# Mutating a nanobody against myelin protein zero-like 1 like

The target is myelin protein zero-like 1 like from Percomorphaceae, possibly a single domain of it.

Target sequence: VTNAFPDTILSFLFSHQTVTGPACAITIYADSEVIVQNGTTAVLRCTFDSSEVVTKATSVSWTFQSNQPDSFGFILYFSDGKAYPGQEEFKHRVQFVGDINKKDASIQLSPAQFSDNGTFFCDVKNPPDVSGTQGRTELRVVQK

Starting nanobody, numbered sequentially along the chain: EVQLVESGGGLVQAGGSLRLSCVASGIDIEDSYLAWYRQPPGNERDWVATIMGETLFYADSVKGRFTVSRDNAKNTLYLQMNSLEPEDTATYYCWDMPRQIWGQGTLVTVSS

Folding the sequences together gives this model.
Amino acid sequence: VTNAFPDTILSFLFSHQTVTGPACAITIYADSEVIVQNGTTAVLRCTFDSSEVVTKATSVSWTFQSNQPDSFGFILYFSDGKAYPGQEEFKHRVQFVGDINKKDASIQLSPAQFSDNGTFFCDVKNPPDVSGTQGRTELRVVQK
Amino acid sequence: EVQLVESGGGLVQAGGSLRLSCVASGIDIEDSYLAWYRQPPGNERDWVATIMGETLFYADSVKGRFTVSRDNAKNTLYLQMNSLEPEDTATYYCWDMPRQIWGQGTLVTVSS
């Protein structure tokens, strides 16, 4: 589903992968770019629209694509009020700061490091609303 | 009602290989996000690997040595562990992420 039909769906044009409309779709919002100084706090915003209320089944996944070296990592999974950190590099610096009941799945990364340069992805499932494009934020960590 | 049962642990010498199995019941693993964690003796559980749809994630300490796969017909998640090192000694747990269900674990001991 993720990239199996990107060109076909884009060629299908105006429907955004849904033929029956957005009743089972979720829309995820994220800043396109965040720029922070090394050693400060980066807030990676992720909010969503869903026709369904949030429940215990609502889940959030945060992943990371480093450009140097090119690698793909697992940052955090959140469900039922609990966050489960993934890879060690982020484990002690990442915090879920959103309020899932307000449809806010944002995380905080503190302190931000040069190794955090790359693309952060936020994916939210709010069953039955599970079809949507994950949020994408380019994080740039710069020297003061 | 959902259960995860790990098996395949045991004693192995360094450099050896093991394949762990996690058999699920009450859910279809094809439709779920699953992970492997491990708990070394006297320590907290550490993340090992995650499968979400077709995407696989591995902890740096196991990349290139461990491989996750699943067999949807058998409703089973596998962890293939190659080039085992003594620091891989731990109880290995399978975890269903959406429902937060853990298995009982299977002990892997790697002797030097």

All structures and binding effects here are computed estimates that experiments would have to confirm.

## Leucine in place of Phe57

The binder's Phe57, in CDR2, lay against the target's strand residues Thr63, Phe72, Gly73 and Phe74. With leucine there, predicted affinity declined, and the starting design remained the lead. The variant could not be placed reliably on the target. A flat ring probably covers this patch, with its exposed glycine backbone, better than a branched chain does.

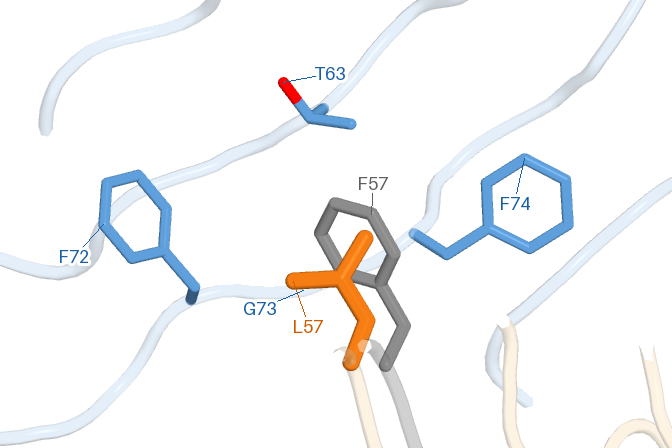
Leucine (orange) in place of Phe57 (gray), with the target's Thr63, Phe72, Gly73 and Phe74 in blue. Throughout, dashed lines are the polar contacts of just the one model drawn; some don't hold up in repeat predictions, and the text doesn't count them.

## Arginine in place of Pro98

Pro98, in the binder's CDR3, only grazed the target's Tyr77 and Ser79. Introducing arginine had essentially no effect on predicted binding, so proline stayed. The longer side chain also reached the target's Ser59 and Lys125, but all its contacts were faint, apparently too faint to matter.

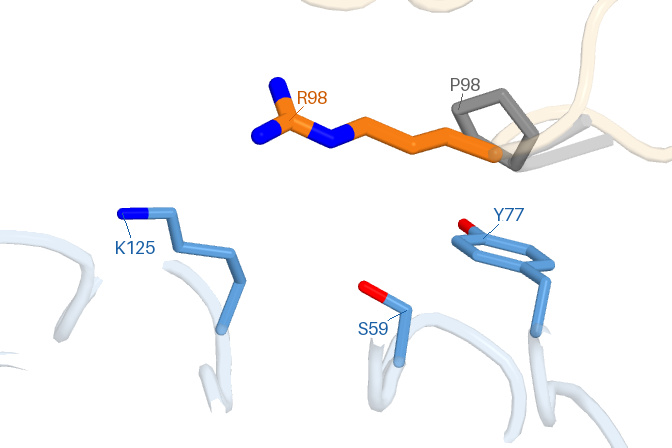
Arginine in place of Pro98, with the target's Ser59, Tyr77 and Lys125.

## Phenylalanine in place of Pro98

The same proline, at the fringe of the target's Tyr77 and Ser79, was next changed to phenylalanine. The result was a tighter predicted binder and became the current lead. The contacts do not explain why: the ring merely brushed the target's Ser59 and Tyr77, and the binder's Gln100 lost a hydrogen bond to the backbone of target Ser79.

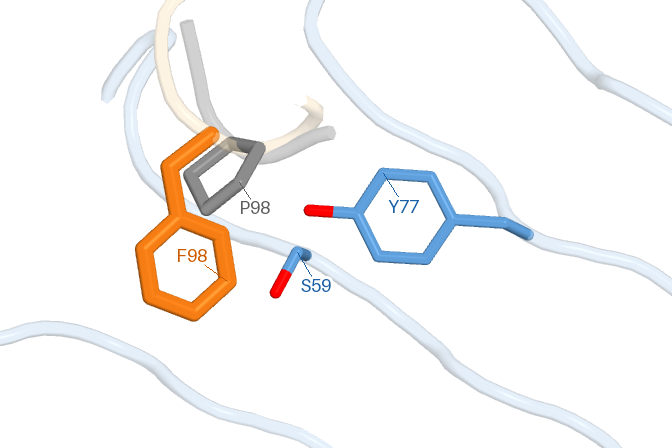
Phenylalanine in place of Pro98, with the target's Ser59 and Tyr77.

## Asparagine in place of Phe98

Asparagine replaced the new ring and its light contacts with the target's Ser59 and Tyr77. Modelled in complex, this design seemed a weaker binder, and Phe98 was kept. Only a glancing contact with Tyr77 remained, so a small polar amide may offer too little surface here.

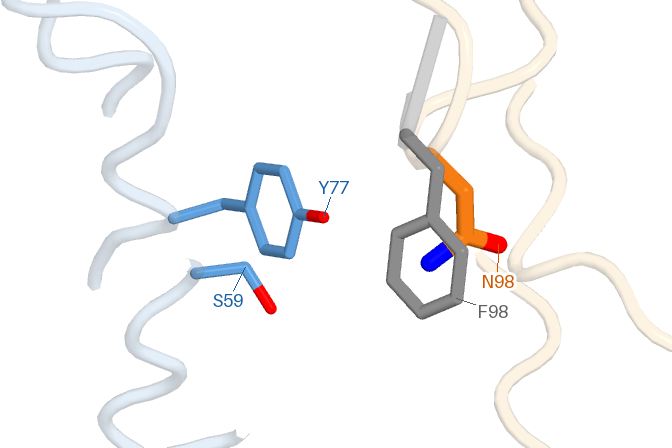
Asparagine in place of Phe98, with the target's Ser59 and Tyr77.

## Leucine in place of Phe57, alongside Phe98

Leucine was tried again at position 57, this time in the current lead, where the ring still covered the target's Thr63 and Phe72 to Phe74. This binder was predicted to be far looser and was dropped. Once more no dependable complex emerged, suggesting that Phe98 could not make up for losing the CDR2 ring.

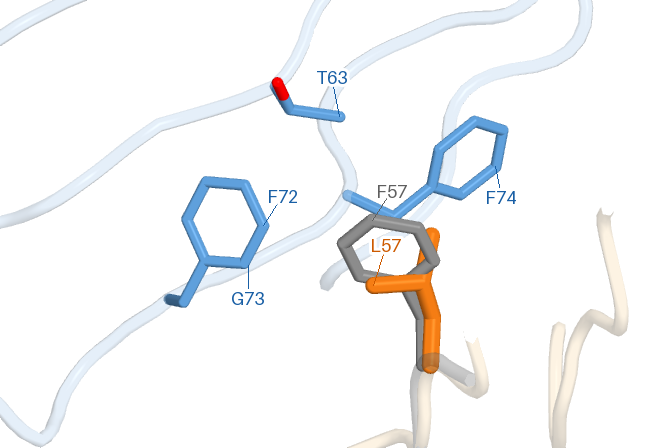
Leucine in place of Phe57, laid onto the earlier design's pose, with the target's Thr63, Phe72, Gly73 and Phe74.

## Tyrosine in place of Phe57

Tyrosine added a hydroxyl to the ring resting on that same target patch. Incorporating it sharply reduced predicted affinity, so the lead stood. The binding mode became uncertain. Aromatic character alone was evidently not enough, perhaps because the hydroxyl lacked room or a polar partner.

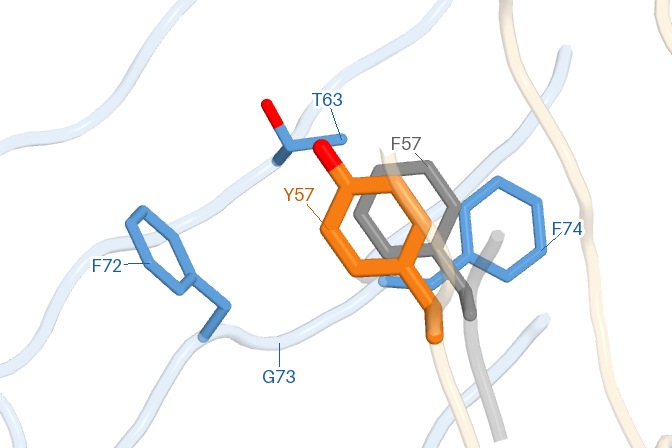
Tyrosine in place of Phe57, with the target's Thr63, Phe72, Gly73 and Phe74.

## Methionine in place of Phe98

Methionine put a flexible hydrophobic chain where the binder's ring had skimmed the target's Ser59 and Tyr77. Predicted affinity fell steeply, and phenylalanine stayed. There was no trustworthy pose to inspect. Since methionine fared worse than polar asparagine, the ring's advantage probably involved shape or rigidity more than simple greasiness.

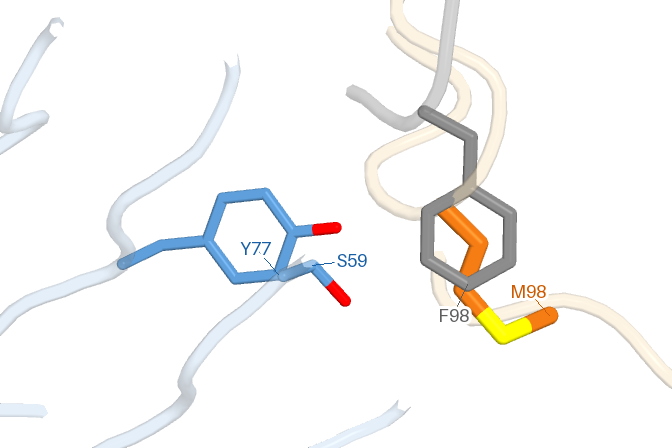
Methionine in place of Phe98, with the target's Ser59 and Tyr77.

## Lysine in place of Gln100

The binder's Gln100, in CDR3, made a hydrogen bond to the target's Tyr84. Introducing lysine left predicted binding about the same, and it was not carried forward. The lysine leaned against target Ser79 and hydrogen-bonded to it instead, which looked like an even trade of polar contacts.

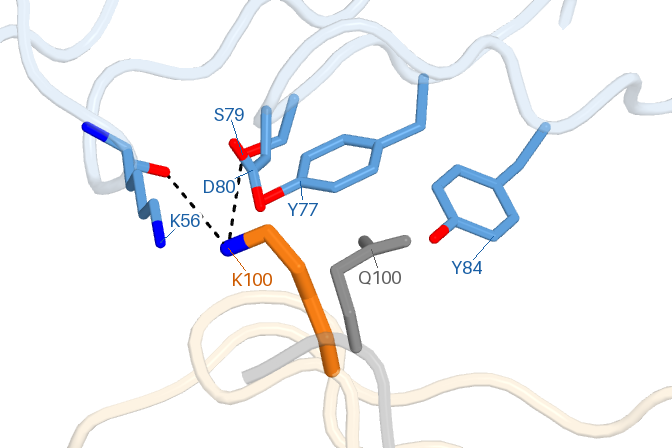
Lysine in place of Gln100, with target residues including Tyr77, Ser79, Asp80 and Tyr84.

## Glycine in place of Met97

Met97, also in CDR3, rested on the target's Tyr77, and glycine removed its side chain altogether. The resulting binder was predicted to be much looser than the current lead and was discarded. It had no well-defined position on the target. Losing the cover over Tyr77 and making the loop floppier could both have contributed.

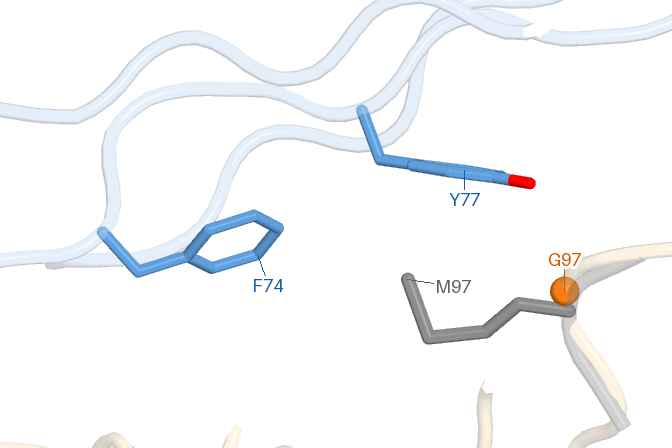
Glycine in place of Met97, laid onto the earlier design's pose, with the target's Phe74 and Tyr77.

## Aspartate in place of Ser32 and tyrosine in place of Phe57

The binder's Ser32, in CDR1, had no consistent contact with the target, while Phe57 occupied the Thr63 and Phe72 to Phe74 patch. The modelled double mutant seemed a weaker binder, so neither mutation was kept. Asp32 also stayed clear of the target, and Tyr57 touched the same residues as phenylalanine. The drop was milder than with tyrosine alone, for no reason visible in Asp32's contacts.

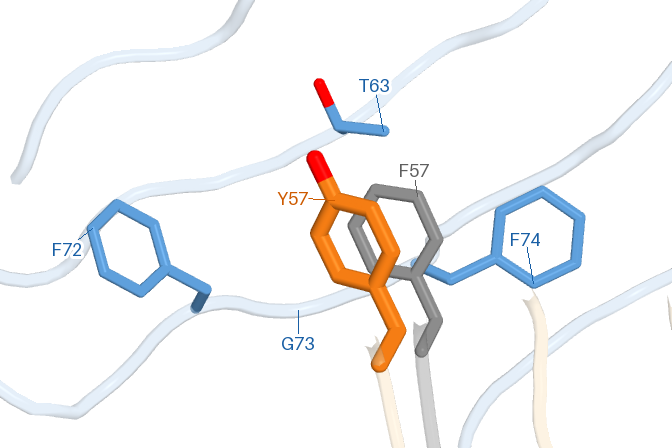
Tyrosine in place of Phe57 in the double mutant, with the target's Thr63, Phe72, Gly73 and Phe74.

## Leucine in place of Trp95

Trp95, at the base of CDR3, pressed against the target's Tyr77 and Tyr84. With leucine, the binder was predicted to be tighter, and it became the current lead.

Leu95 kept only the Tyr77 contact, and the nanobody shifted. Its framework Tyr37 now met the target's Tyr84 and Pro85, and its CDR1 Tyr33 hydrogen-bonded to target Asp123, although Gln100 lost its bond to Tyr84. The bulky indole may have been keeping these other surfaces apart.

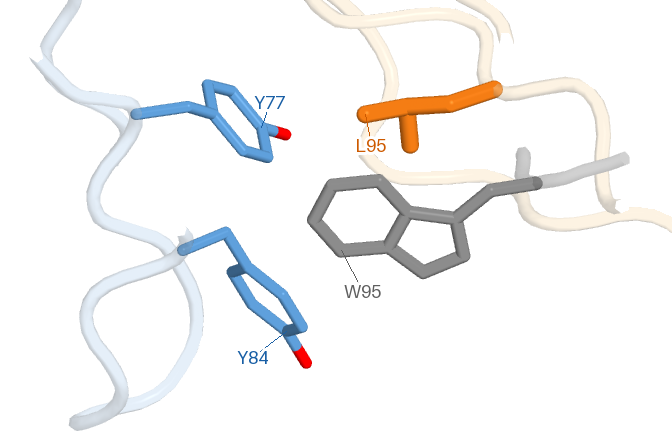
Leucine in place of Trp95, with the target's Tyr77 and Tyr84.

## Tryptophan in place of Phe57

Tryptophan enlarged the binder's ring over the target's Thr63, Phe72, Gly73 and Phe74. Incorporating it greatly reduced predicted affinity, and the lead was unchanged. It reached the same residues, so the contacts alone do not account for the loss. Taken with leucine and tyrosine, it suggested a site closely matched to a plain phenyl ring.

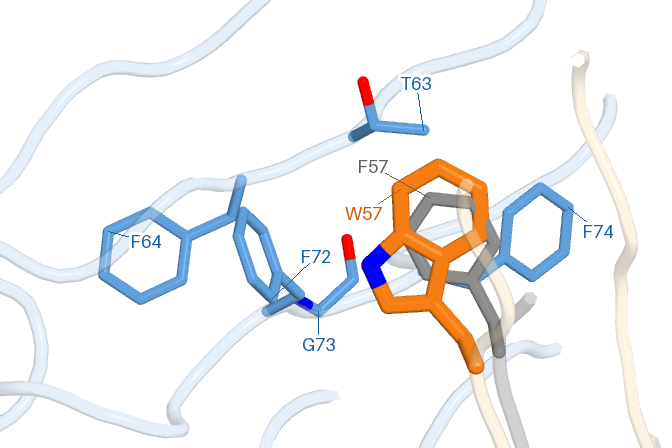
Tryptophan in place of Phe57, with the target's Thr63, Phe64, Phe72, Gly73 and Phe74.

## Phenylalanine in place of Thr50

The binder's Thr50, in CDR2, sat against the target's Phe74. For the phenylalanine variant, predicted affinity declined heavily, so threonine stayed.

The new ring met target Phe72 instead, and the pose moved. The binder's Tyr37 reached Phe74 and its Gln100 reached Ser59 and Tyr77. However, Tyr33 lost its bond to Asp123, and CDR2's Met52 and Thr55 came away from Thr63 and Phe72, respectively. The ring was probably too large for the space beside Phe74.

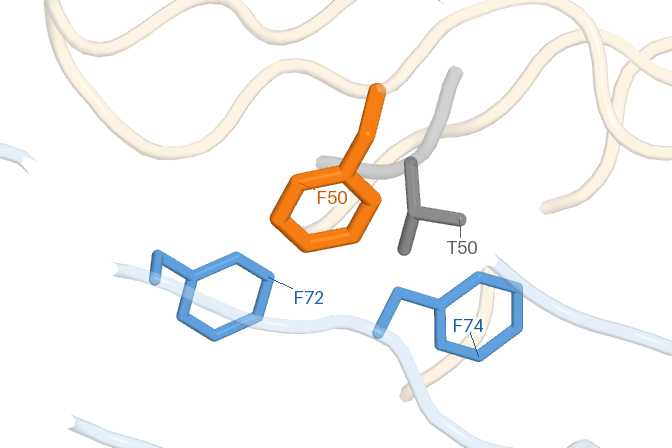
Phenylalanine in place of Thr50, with the target's Phe72 and Phe74.

## Valine in place of Leu95

Valine shortened the binder side chain that lay against the target's Tyr77. This severely impaired predicted binding, and Leu95 was retained. No convincing complex was obtained. Valine may have been too short to reach Tyr77, which would make leucine a good middle size between it and tryptophan.

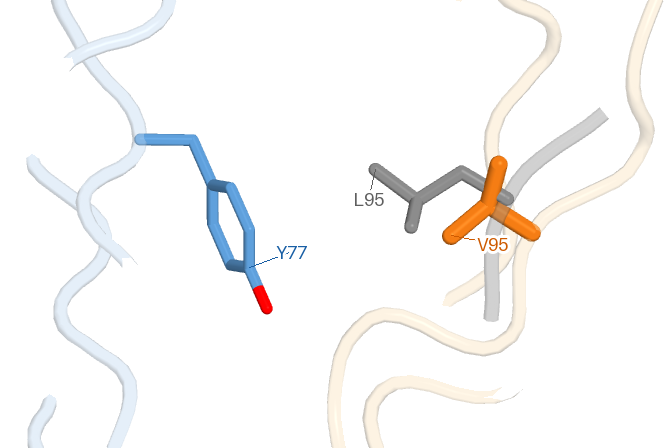
Valine in place of Leu95, with the target's Tyr77.

## Tyrosine in place of Met97

In the current lead, Met97 contacted the target's Phe74 and Tyr77, and its backbone hydrogen-bonded to Ser59 and Tyr77. Changing it to tyrosine gave a tighter predicted binder, which took over as lead.

Tyr97 lacked those backbone bonds but touched the target's Phe74, Tyr77 and Tyr84. As the pose shifted, the binder's Tyr33 traded Asp123 for Tyr77, Leu95 gained Tyr84, and Tyr37 left Tyr84 and Pro85. The extra aromatic packing presumably outweighed both the losses and a new, potentially repulsive approach of binder Asp46 to target Glu88.

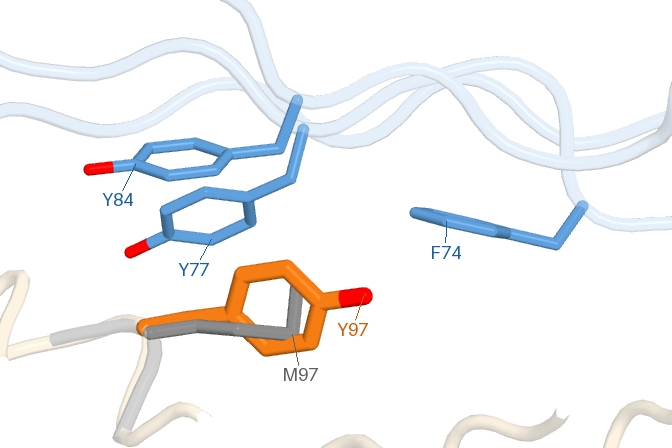
Tyrosine in place of Met97, with the earlier binder laid onto the new pose and the target's Phe74, Tyr77 and Tyr84.

## Methionine in place of Tyr97 and glycine in place of Gln100

This design restored methionine where Tyr97 had spanned the target's Phe74, Tyr77 and Tyr84. It also removed the side chain of Gln100, which now lay against Tyr84 and hydrogen-bonded to it. In the modelled complex it seemed a stronger binder, and it became the lead.

Met97 regained its backbone bonds to the target's Ser59 and Tyr77, and Gly100 added another to Tyr77. The pose shifted again, returning the binder's Tyr33 to Asp123 and Tyr37 to Tyr84 and Pro85. Lost were the Tyr33 contact with Tyr77, the Leu95 contact with Tyr84, and a salt bridge from binder Glu44 to target Lys91.

Only Gly100 distinguished this design from the earlier Leu95 lead, which the Tyr97 design had already beaten. That indirectly credits glycine, which may let the loop backbone approach Tyr77. Tyr97 with Gly100 was never tried.

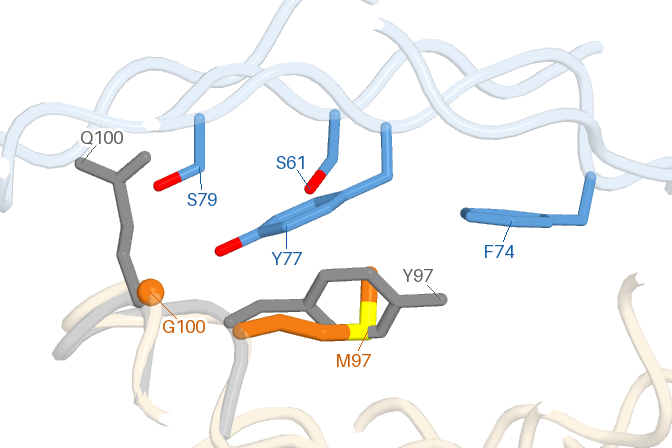
Methionine in place of Tyr97 and glycine in place of Gln100, with the earlier binder laid onto the new pose and the target's Ser61, Phe74, Tyr77 and Ser79.

## The best design and what this target wants

That last design was the best overall, with a confidently modelled interface and far better predicted binding than the start. It carried Leu95, Phe98 and Gly100.

Its sequence: EVQLVESGGGLVQAGGSLRLSCVASGIDIEDSYLAWYRQPPGNERDWVATIMGETLFYADSVKGRFTVSRDNAKNTLYLQMNSLEPEDTATYYCLDMFRGIWGQGTLVTVSS

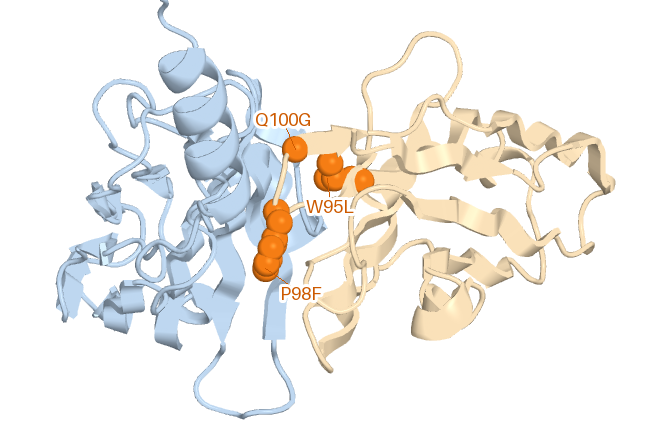
The whole complex, with the target pale blue, the binder pale orange and the side chains that differ from the start as orange spheres.

The predictions favor a binder that covers the aromatic residues on the target's strands. Over Thr63 and Phe72 to Phe74, they favor phenylalanine at binder position 57, flanked by Met52, Thr55 and framework Trp47. Around target Tyr77, they favor leucine at 95, a substantial side chain at 97 (methionine or tyrosine), and glycine at 100 when paired with Met97. At 98 they favor phenylalanine, which in the best design lay against the target's Lys125 and Val130.

Several unmutated binder residues completed the modelled interface. Tyr37 and Trp102 met the target's Tyr84, Tyr37 also bonded to the Pro85 backbone, Tyr33 bonded to Asp123, and Asp46 formed a salt bridge with Lys91.

The predictions argue against leucine, tyrosine or tryptophan at 57, a bulky ring at 50, tryptophan or valine at 95, glycine at 97, and asparagine or methionine at 98. Positive charge at 98 or 100 brought no predicted gain.